# Mutating a nanobody against ferredoxin

The target was ferredoxin, a small iron–sulfur electron carrier, and the binder was a 125-residue nanobody (VHH). All structures and binding effects described here were computed, and none was measured.

Target sequence: MGKYKLEHDRPNCIGCGACAAVCPEFWEMVEDGKSDIKGAPTRSDHWQEAEFDEKDFEGNKEAADACPVNVIHITNKETGEKVI

Starting design: QVQLQESGGGLVQAGGSLRLSCAASGRTDSILAMGWFRQAPGKEREFVAAIILLAGVTKYVDSVKGRFTISRDNSKNTVYLEMNSLKPEDTAVYYCGAILSYRERITRREAYDYWGQGTQVTVSS

Backbone model:
């Protein structure tokens, strides 16, 4: 089973809530009005990243598809393919 | 303290259309999303559609895609369910629900903090 990288361009997040609504297992709305990947460290460029396995692919893909500003990205770590 | 009032149900022949409304009152500024569920006799209440009020993002159960449209008015205090190409299988009591925090998937009954009393939709063939 391949592992996926989940990235969040948090600086450009507008706080719409769609990611948390469809994938609350990974996404939560926080006090500054934006969303976080739960438990994810913040990079020096202020993006967040996490990893997930195949069982969580559909939920995180749905979150990424729902984002109106397209700030959620998924990469297949085994192939290098940018899924979204 | 949120109250939800459904309206627009009724009797319609197969192939027909209905528009349901759900008006929210009370602490409406706390509502993040609203949705529709339905319950047919002898069956469990099932998800139909939901809308995330701020962004207008919608979700539908597969069986209604292309036939039903959920929308919101400009105030975001009222949501609508436009139901087209109705089938006898759509016969149910339709309930409106409201979400105040995203702790469960929006397609699950458990995500909704408040419910209306329901409006009957009957589709005759």
């Amino acid at each position: 089973m391949g592992k996926y990288k989940l990235e969040h361009d948090r600086p450009n997040c507008i706080g719409c809530g769609a990611c948390a609504a469809v994938c609350p297992e990974f996404w939560e709305m926080v006090e500054d009005g934006k969303s976080d990947i739960k438990g994810a460290p913040t990079r020096s460029d202020h993006w967040q990243e996490a990893e997930f396995d195949e069982k969580d692919f559909e939920g995180n893909k749905e979150a990424a598809d729902a984002c109106p500003v397209n700030v959620i990205h998924i990469t297949n770590k085994e192939t290098g393919e940018k899924v979204i | 303290q949120v109250q939800l009032q459904e309206s627009g149900g009724g009797l319609v022949q197969a192939g027909g259309s209905l528009r349901l409304s759900c008006a929210a009152s009370g602490r409406t500024d706390s509502i993040l999303a609203m949705g529709w569920f339905r319950q047919a006799p002898g069956k469990e209440r099932e998800f139909v559609a939901a809308i995330i009020l701020l962004a207008g993002v919608t979700k539908y159960v597969d069986s209604v895609k292309g036939r039903f449209t959920i929308s919101r008015d400009n105030s975001k205090n009222t949501v609508y369910l436009e139901m087209n190409s109705l089938k006898p299988e759509d016969t149910a009591v339709y309930y409106c629900g409201a979400i105040l925090s995203y702790r469960e998937r929006i397609t699950r009954r458990e995500a909704y903090d408040y419910w209306g009393q329901g409006t009957q939709v009957t589709v005759s063939s």

Residues are numbered sequentially along each chain, without an antibody numbering scheme. The starting design sat on the target through two loops. In CDR2, L54 and A55 lay against target C16, I52 against A18 and A21, and V57 against A18, while K59 formed a salt bridge with target E62. In CDR3, Y102 covered target G17, A20 and A21. Binder R105 reached target V22, P24 and E62, and I106 rested on A21.

All mutations were in the binder. Each design was made from, and compared with, the best design so far, called the reference.

## 1. L54I/I106L

L54 packed on target C16, and I106 met target A21 through both packing and a backbone-to-backbone hydrogen bond. Set against the reference, the variant was indistinguishable in predicted binding. Both new residues kept those contacts, probably because these isomers supply similar nonpolar bulk. The starting design remained the reference.

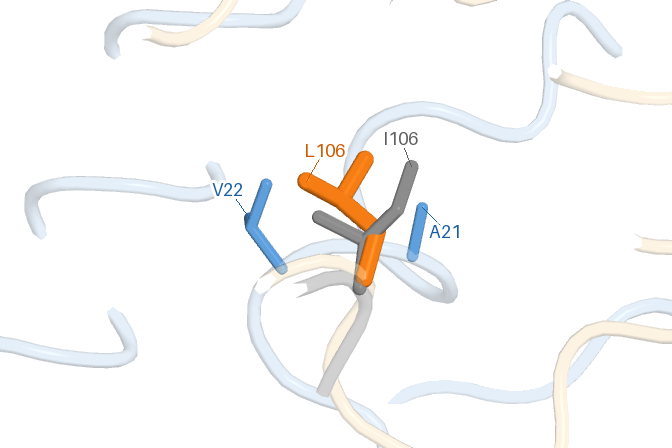
I106L beside target A21 and V22, with the old side chain in gray, the new one in orange and target residues in blue. The close-ups each come from a single predicted structure, whose polar contacts are dashed; the description keeps to bonds found in a majority of the models.

## 2. E104Y

E104, in CDR3, only grazed target A21 and P24. Under E104Y, modelled binding was unaffected. The tyrosine stayed just as peripheral, so its ring apparently found little to cover. It was not kept.

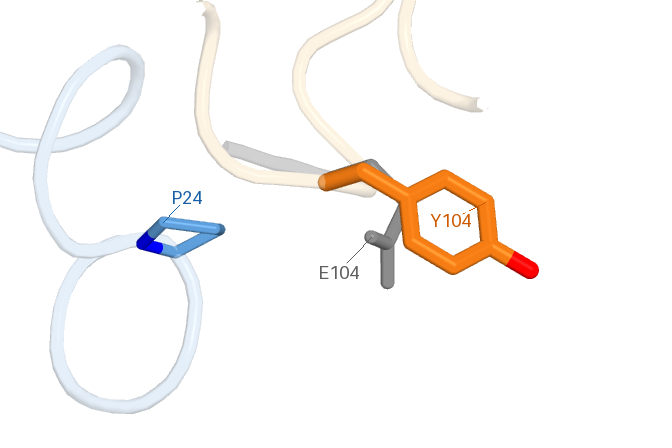
E104Y near target P24.

## 3. Y102M/R105S

Y102 lay across target G17, A20 and A21. R105 hydrogen-bonded to the backbone of target V22, touched P24 and paired with E62. The variant's predicted binding was judged worse, and it was dropped. It could not be placed reliably on the target. Losing either the flat ring or the positive charge might have been responsible.

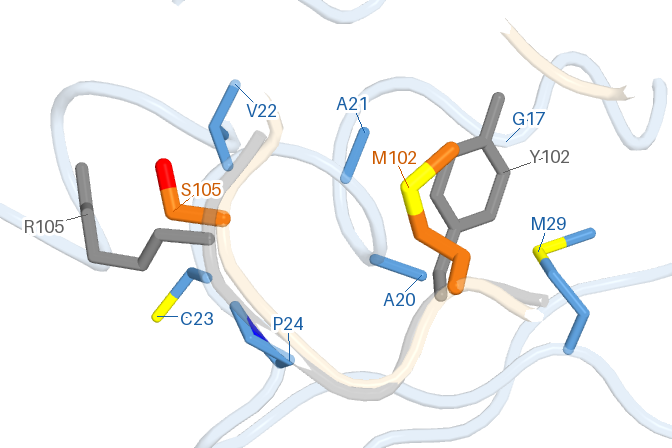
Y102M/R105S laid onto the earlier design's pose, with target G17, A20 to P24 and M29.

## 4. L54F/V57A

These CDR2 residues rested on target C16 and A18, respectively. The pair was computed to be strongly affinity-reducing and was discarded. No dependable binding position emerged. Phenylalanine may have crowded C16, or alanine may have left A18 uncovered.

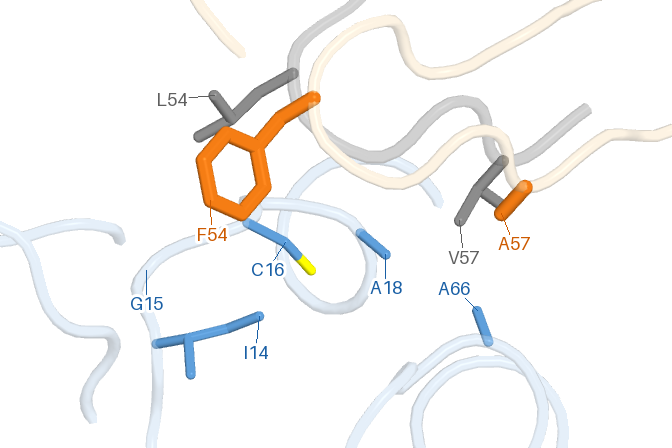
L54F/V57A with target I14, G15, C16, A18 and A66.

## 5. E104Y/R105G

E104 sat at the rim, next to R105 with its links to target V22, P24 and E62. Predicted affinity decreased sharply, leaving the reference unchanged. The variant's placement was uncertain. Since E104Y alone had been neutral, R105G was the likely cause: glycine cannot reach E62 and may also loosen the loop.

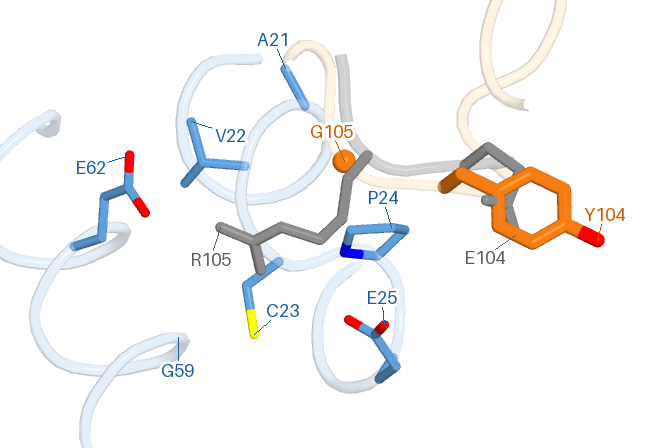
E104Y/R105G with target A21 to E25, G59 and E62.

## 6. L54V/Y102I

L54 contacted target C16, and Y102 spanned target G17, A20 and A21. With both replaced, modelled binding went down steeply, and neither mutation was kept. The model did not settle on a pose. Valine shortens the reach toward C16, and isoleucine lacks a broad flat face, but their effects could not be separated.

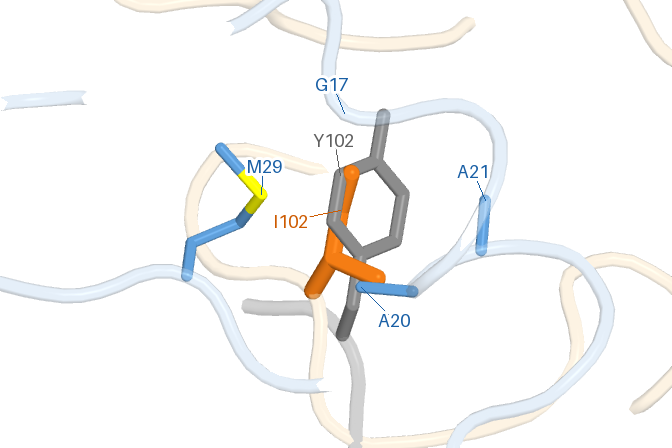
Y102I with target G17, A20, A21 and M29.

## 7. A55Y/E104I

A55 touched only target C16, while E104 skimmed target A21 and P24. The variant's predicted binding was superior, and it became the reference. Y55 packed on target I14 as well as C16, whereas I104 remained marginal. The ring plausibly buried more nonpolar surface, though removing a negative charge near an acidic target could also have helped.

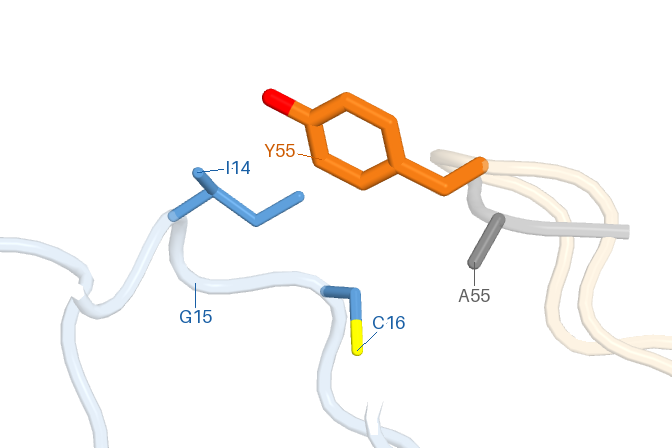
A55Y with target I14, G15 and C16.

## 8. Y55G/R105Y

Y55 covered target I14 and C16, and R105 still engaged target V22, P24 and E62. Under these mutations, computed binding was far worse, so the reference stood. No trustworthy pose was obtained. Removing the CDR2 ring and the CDR3 charge together probably weakened both ends of the interface.

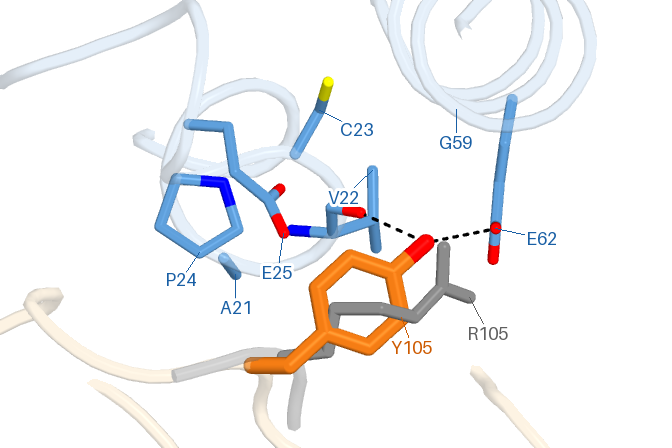
R105Y with target A21 to E25, G59 and E62.

## 9. Y102S

Y102 rested on target G17, A20 and A21. This variant's predicted binding was judged far worse, and tyrosine was retained. The complex lost any well-defined arrangement. Glycine and alanine leave a shallow surface that a flat ring can cover, and serine presumably could not substitute despite its hydroxyl. The earlier losses involving methionine and isoleucine here fitted that reading.

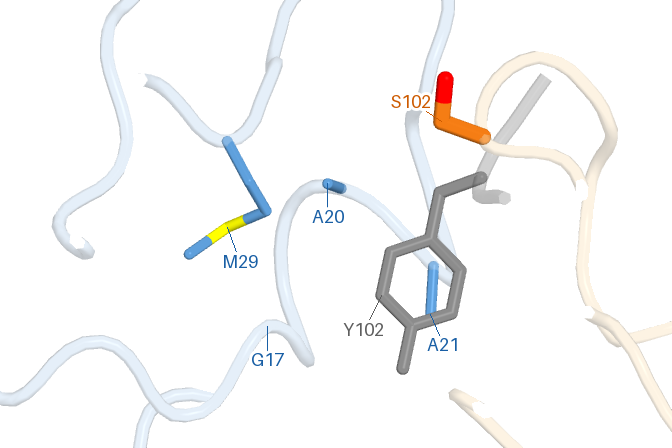
Y102S laid onto the earlier design's pose, with target G17, A20, A21 and M29.

## 10. I52W

I52 sat against target A18 and A21. I52W was predicted to be strongly affinity-reducing and was set aside. The nanobody could no longer be positioned with confidence. The indole was probably too bulky for a site so close to the target helix.

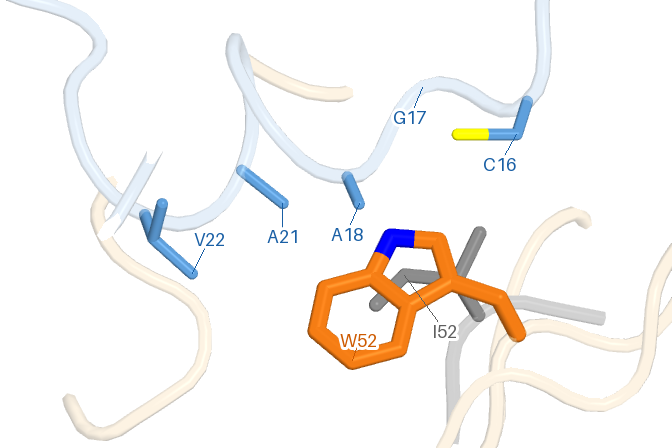
I52W with target C16, G17, A18, A21 and V22.

## 11. Y55F/I104A

Y55 packed on target I14 and C16, and I104 brushed target A21 and P24. Modelled affinity decreased greatly, and the reference was retained. F55 and A104 nevertheless touched the same residues as their predecessors, so the contacts did not explain the drop. Either the missing hydroxyl or the smaller side chain at 104 could have mattered.

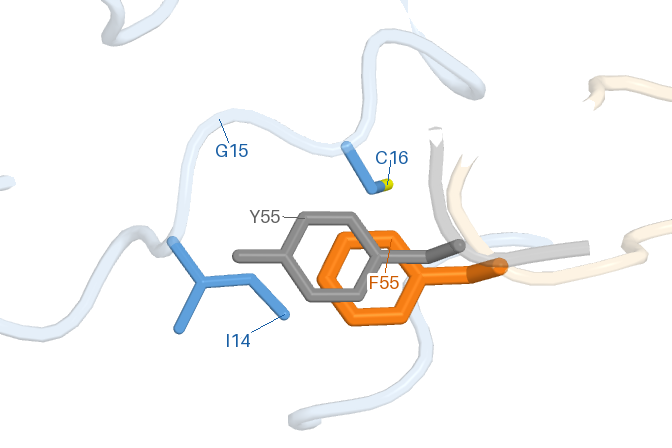
Y55F with target I14, G15 and C16.

## 12. L54V/I106T

In this reference, L54 only skimmed target G15 and C16. I106 packed on target A21 and V22 and made its backbone hydrogen bond to A21. With the pair applied, predicted binding went down sharply, and it was discarded. No reliable pose resulted. Threonine may have suited the nonpolar patch poorly, although L54V, present in another large loss, could not be excluded.

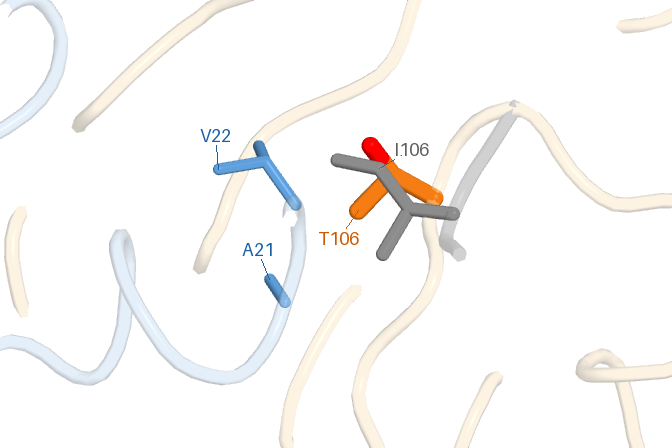
I106T laid onto the earlier design's pose, with target A21 and V22.

## 13. I104F/R105K

I104 lay at the edge by target A21 and P24, while R105 bound the target's V22 backbone, P24 and E62. Against the reference, predicted binding was inferior, and the pair was not kept. F104 stayed peripheral. K105 touched P24 but made neither the hydrogen bond nor the salt bridge. Those losses may have contributed, as may the replacement of I104.

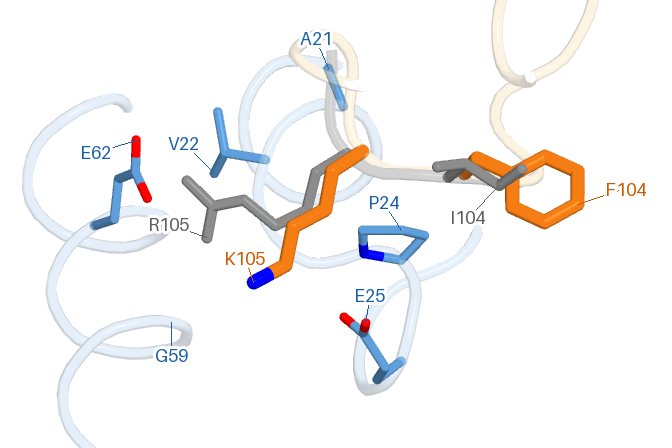
I104F/R105K with target A21, V22, P24, E25, G59 and E62.

## 14. I104M

I104 had only glancing contact with target A21 and P24. Under I104M, computed binding was worse, so isoleucine stayed. Methionine made the same faint contacts, leaving the result unexplained by the interface. An effect on the shape of CDR3 was one possibility.

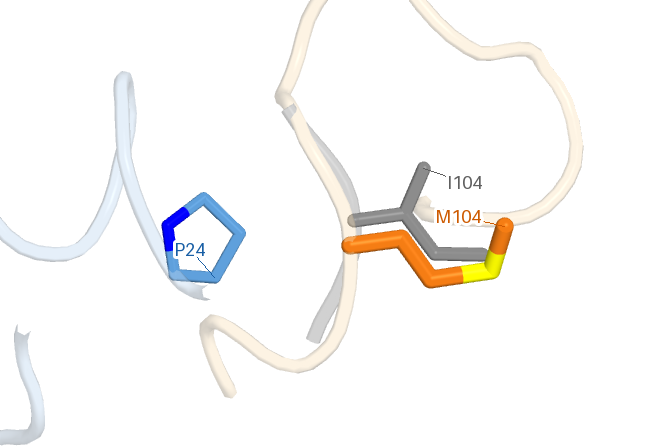
I104M near target P24.

## 15. I52L/K59W

I52 packed on target A18 and A21, and binder K59 formed a salt bridge with target E62. The variant's predicted binding was judged better, and it became the reference. L52 now lay on target G17 and A18, and W59 exchanged the salt bridge for packing on A18 and V22. Elsewhere, Y55 gained a hydrogen bond to the backbone of target I14, and R105 lost its packing on P24. Fuller coverage of the nonpolar helix face probably outweighed the losses, though neither mutation was tested alone.

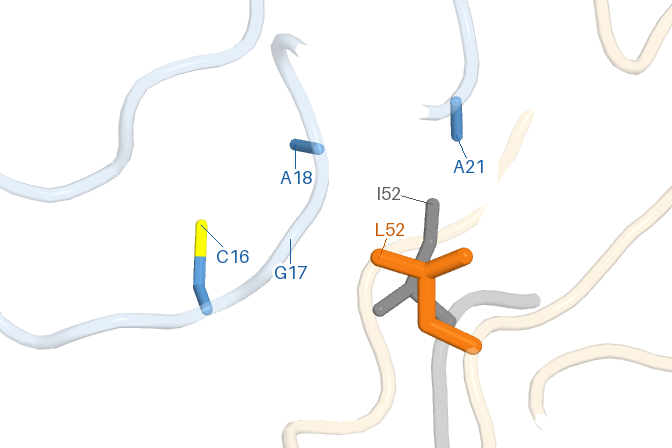
I52L with target C16, G17, A18 and A21.

## 16. R105K

R105 now packed on target V22 and paired with E62. R105K was computed to be affinity-enhancing and was carried into the reference. Lysine kept both contacts, so they did not account for the gain. Its slimmer tip may have suited the interface formed with L52 and W59. In design 13, with different neighbors, the same lysine had not engaged E62.

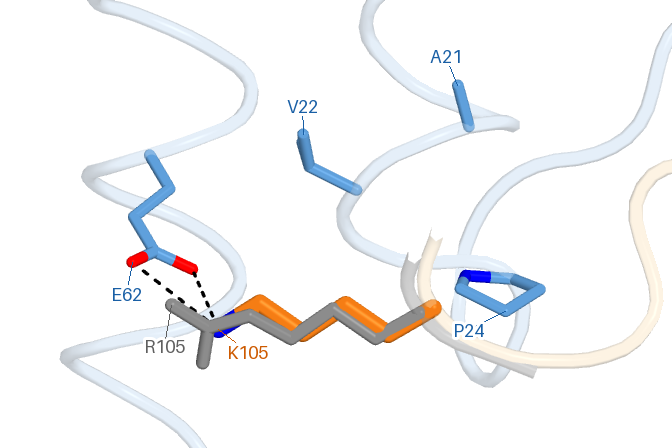
R105K with target A21, V22, P24 and E62.

## 17. I106Y

I106 packed on target A21 and hydrogen-bonded to it through the backbone. Following I106Y, predicted affinity decreased, and isoleucine was retained. Y106 preserved both contacts and added target V22, but binder V57 lost its hold on target A18. The larger ring may have gained local contact at the cost of displacing CDR2.

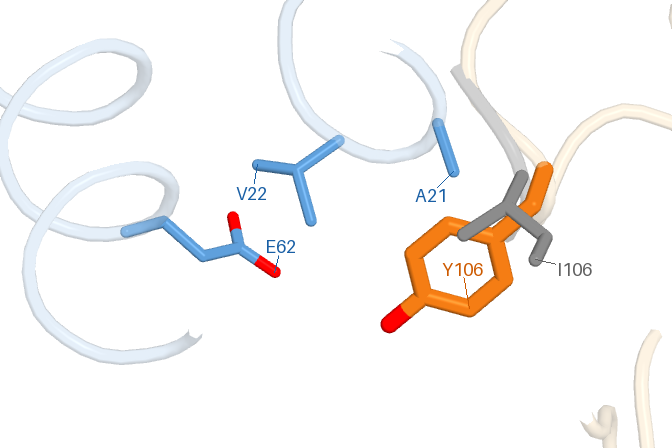
I106Y with target A21, V22 and E62.

## 18. Y55G/I104Y

Y55 packed on target I14 and C16 and hydrogen-bonded to the I14 backbone, while I104 grazed target A21 and P24. With both mutated, modelled binding went down steeply, and the reference stood. G55 made no consistent contact with the target, and Y104 stayed at the rim. Losing the ring at 55 was the most visible explanation, although position 104 may have shared in the loss.

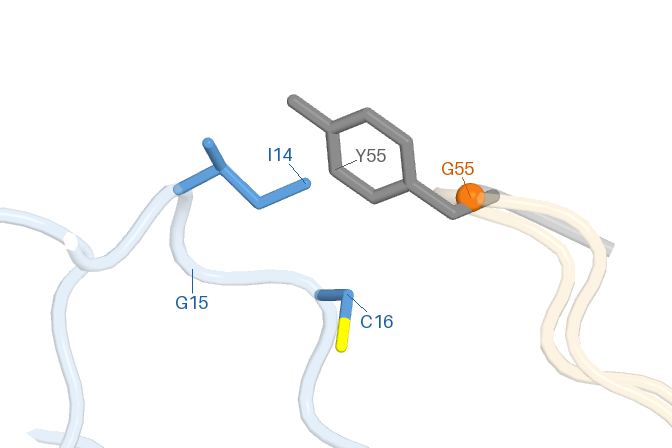
Y55G with target I14, G15 and C16.

## The final design

Design 16 was the best overall, carrying I52L/A55Y/K59W/E104I/R105K. Its predicted binding was far better than that of the starting design, and its interface was modelled with moderate confidence.

Final sequence: QVQLQESGGGLVQAGGSLRLSCAASGRTDSILAMGWFRQAPGKEREFVAAILLLYGVTWYVDSVKGRFTISRDNSKNTVYLEMNSLKPEDTAVYYCGAILSYRIKITRREAYDYWGQGTQVTVSS

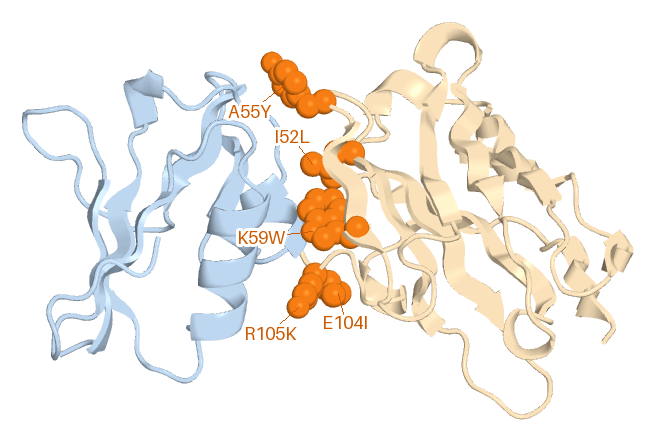
The whole final complex, with the target in pale blue, the binder in pale orange and side chains that differ from the start as orange spheres.

## What this target wants from a binder

The predictions favored close nonpolar coverage of the target surface from I14 to V22, with a positive charge facing E62. In CDR2, they favored leucine at 52 on target G17 and A18, paired with tryptophan at 59 on A18 and V22, while V57 also held A18. Tyrosine at 55 supplied both packing on target I14 and C16 and a hydrogen bond to the I14 backbone.

In CDR3, they favored tyrosine at 102, lying across target G17, A20, A21 and, in the final design, M29. Position 105 suited a long cationic side chain reaching target E62, with lysine preferred once L52 and W59 were present. Position 106 suited a medium aliphatic residue on target A21, with its backbone hydrogen bond intact. Isoleucine was preferred to methionine at 104 despite little direct contact.

The predictions argued against tryptophan at 52, serine at 102 and tyrosine at 106. Every design that replaced Y55 or Y102, or removed the charge at 105, was also predicted to bind less well, though most of these carried a second mutation.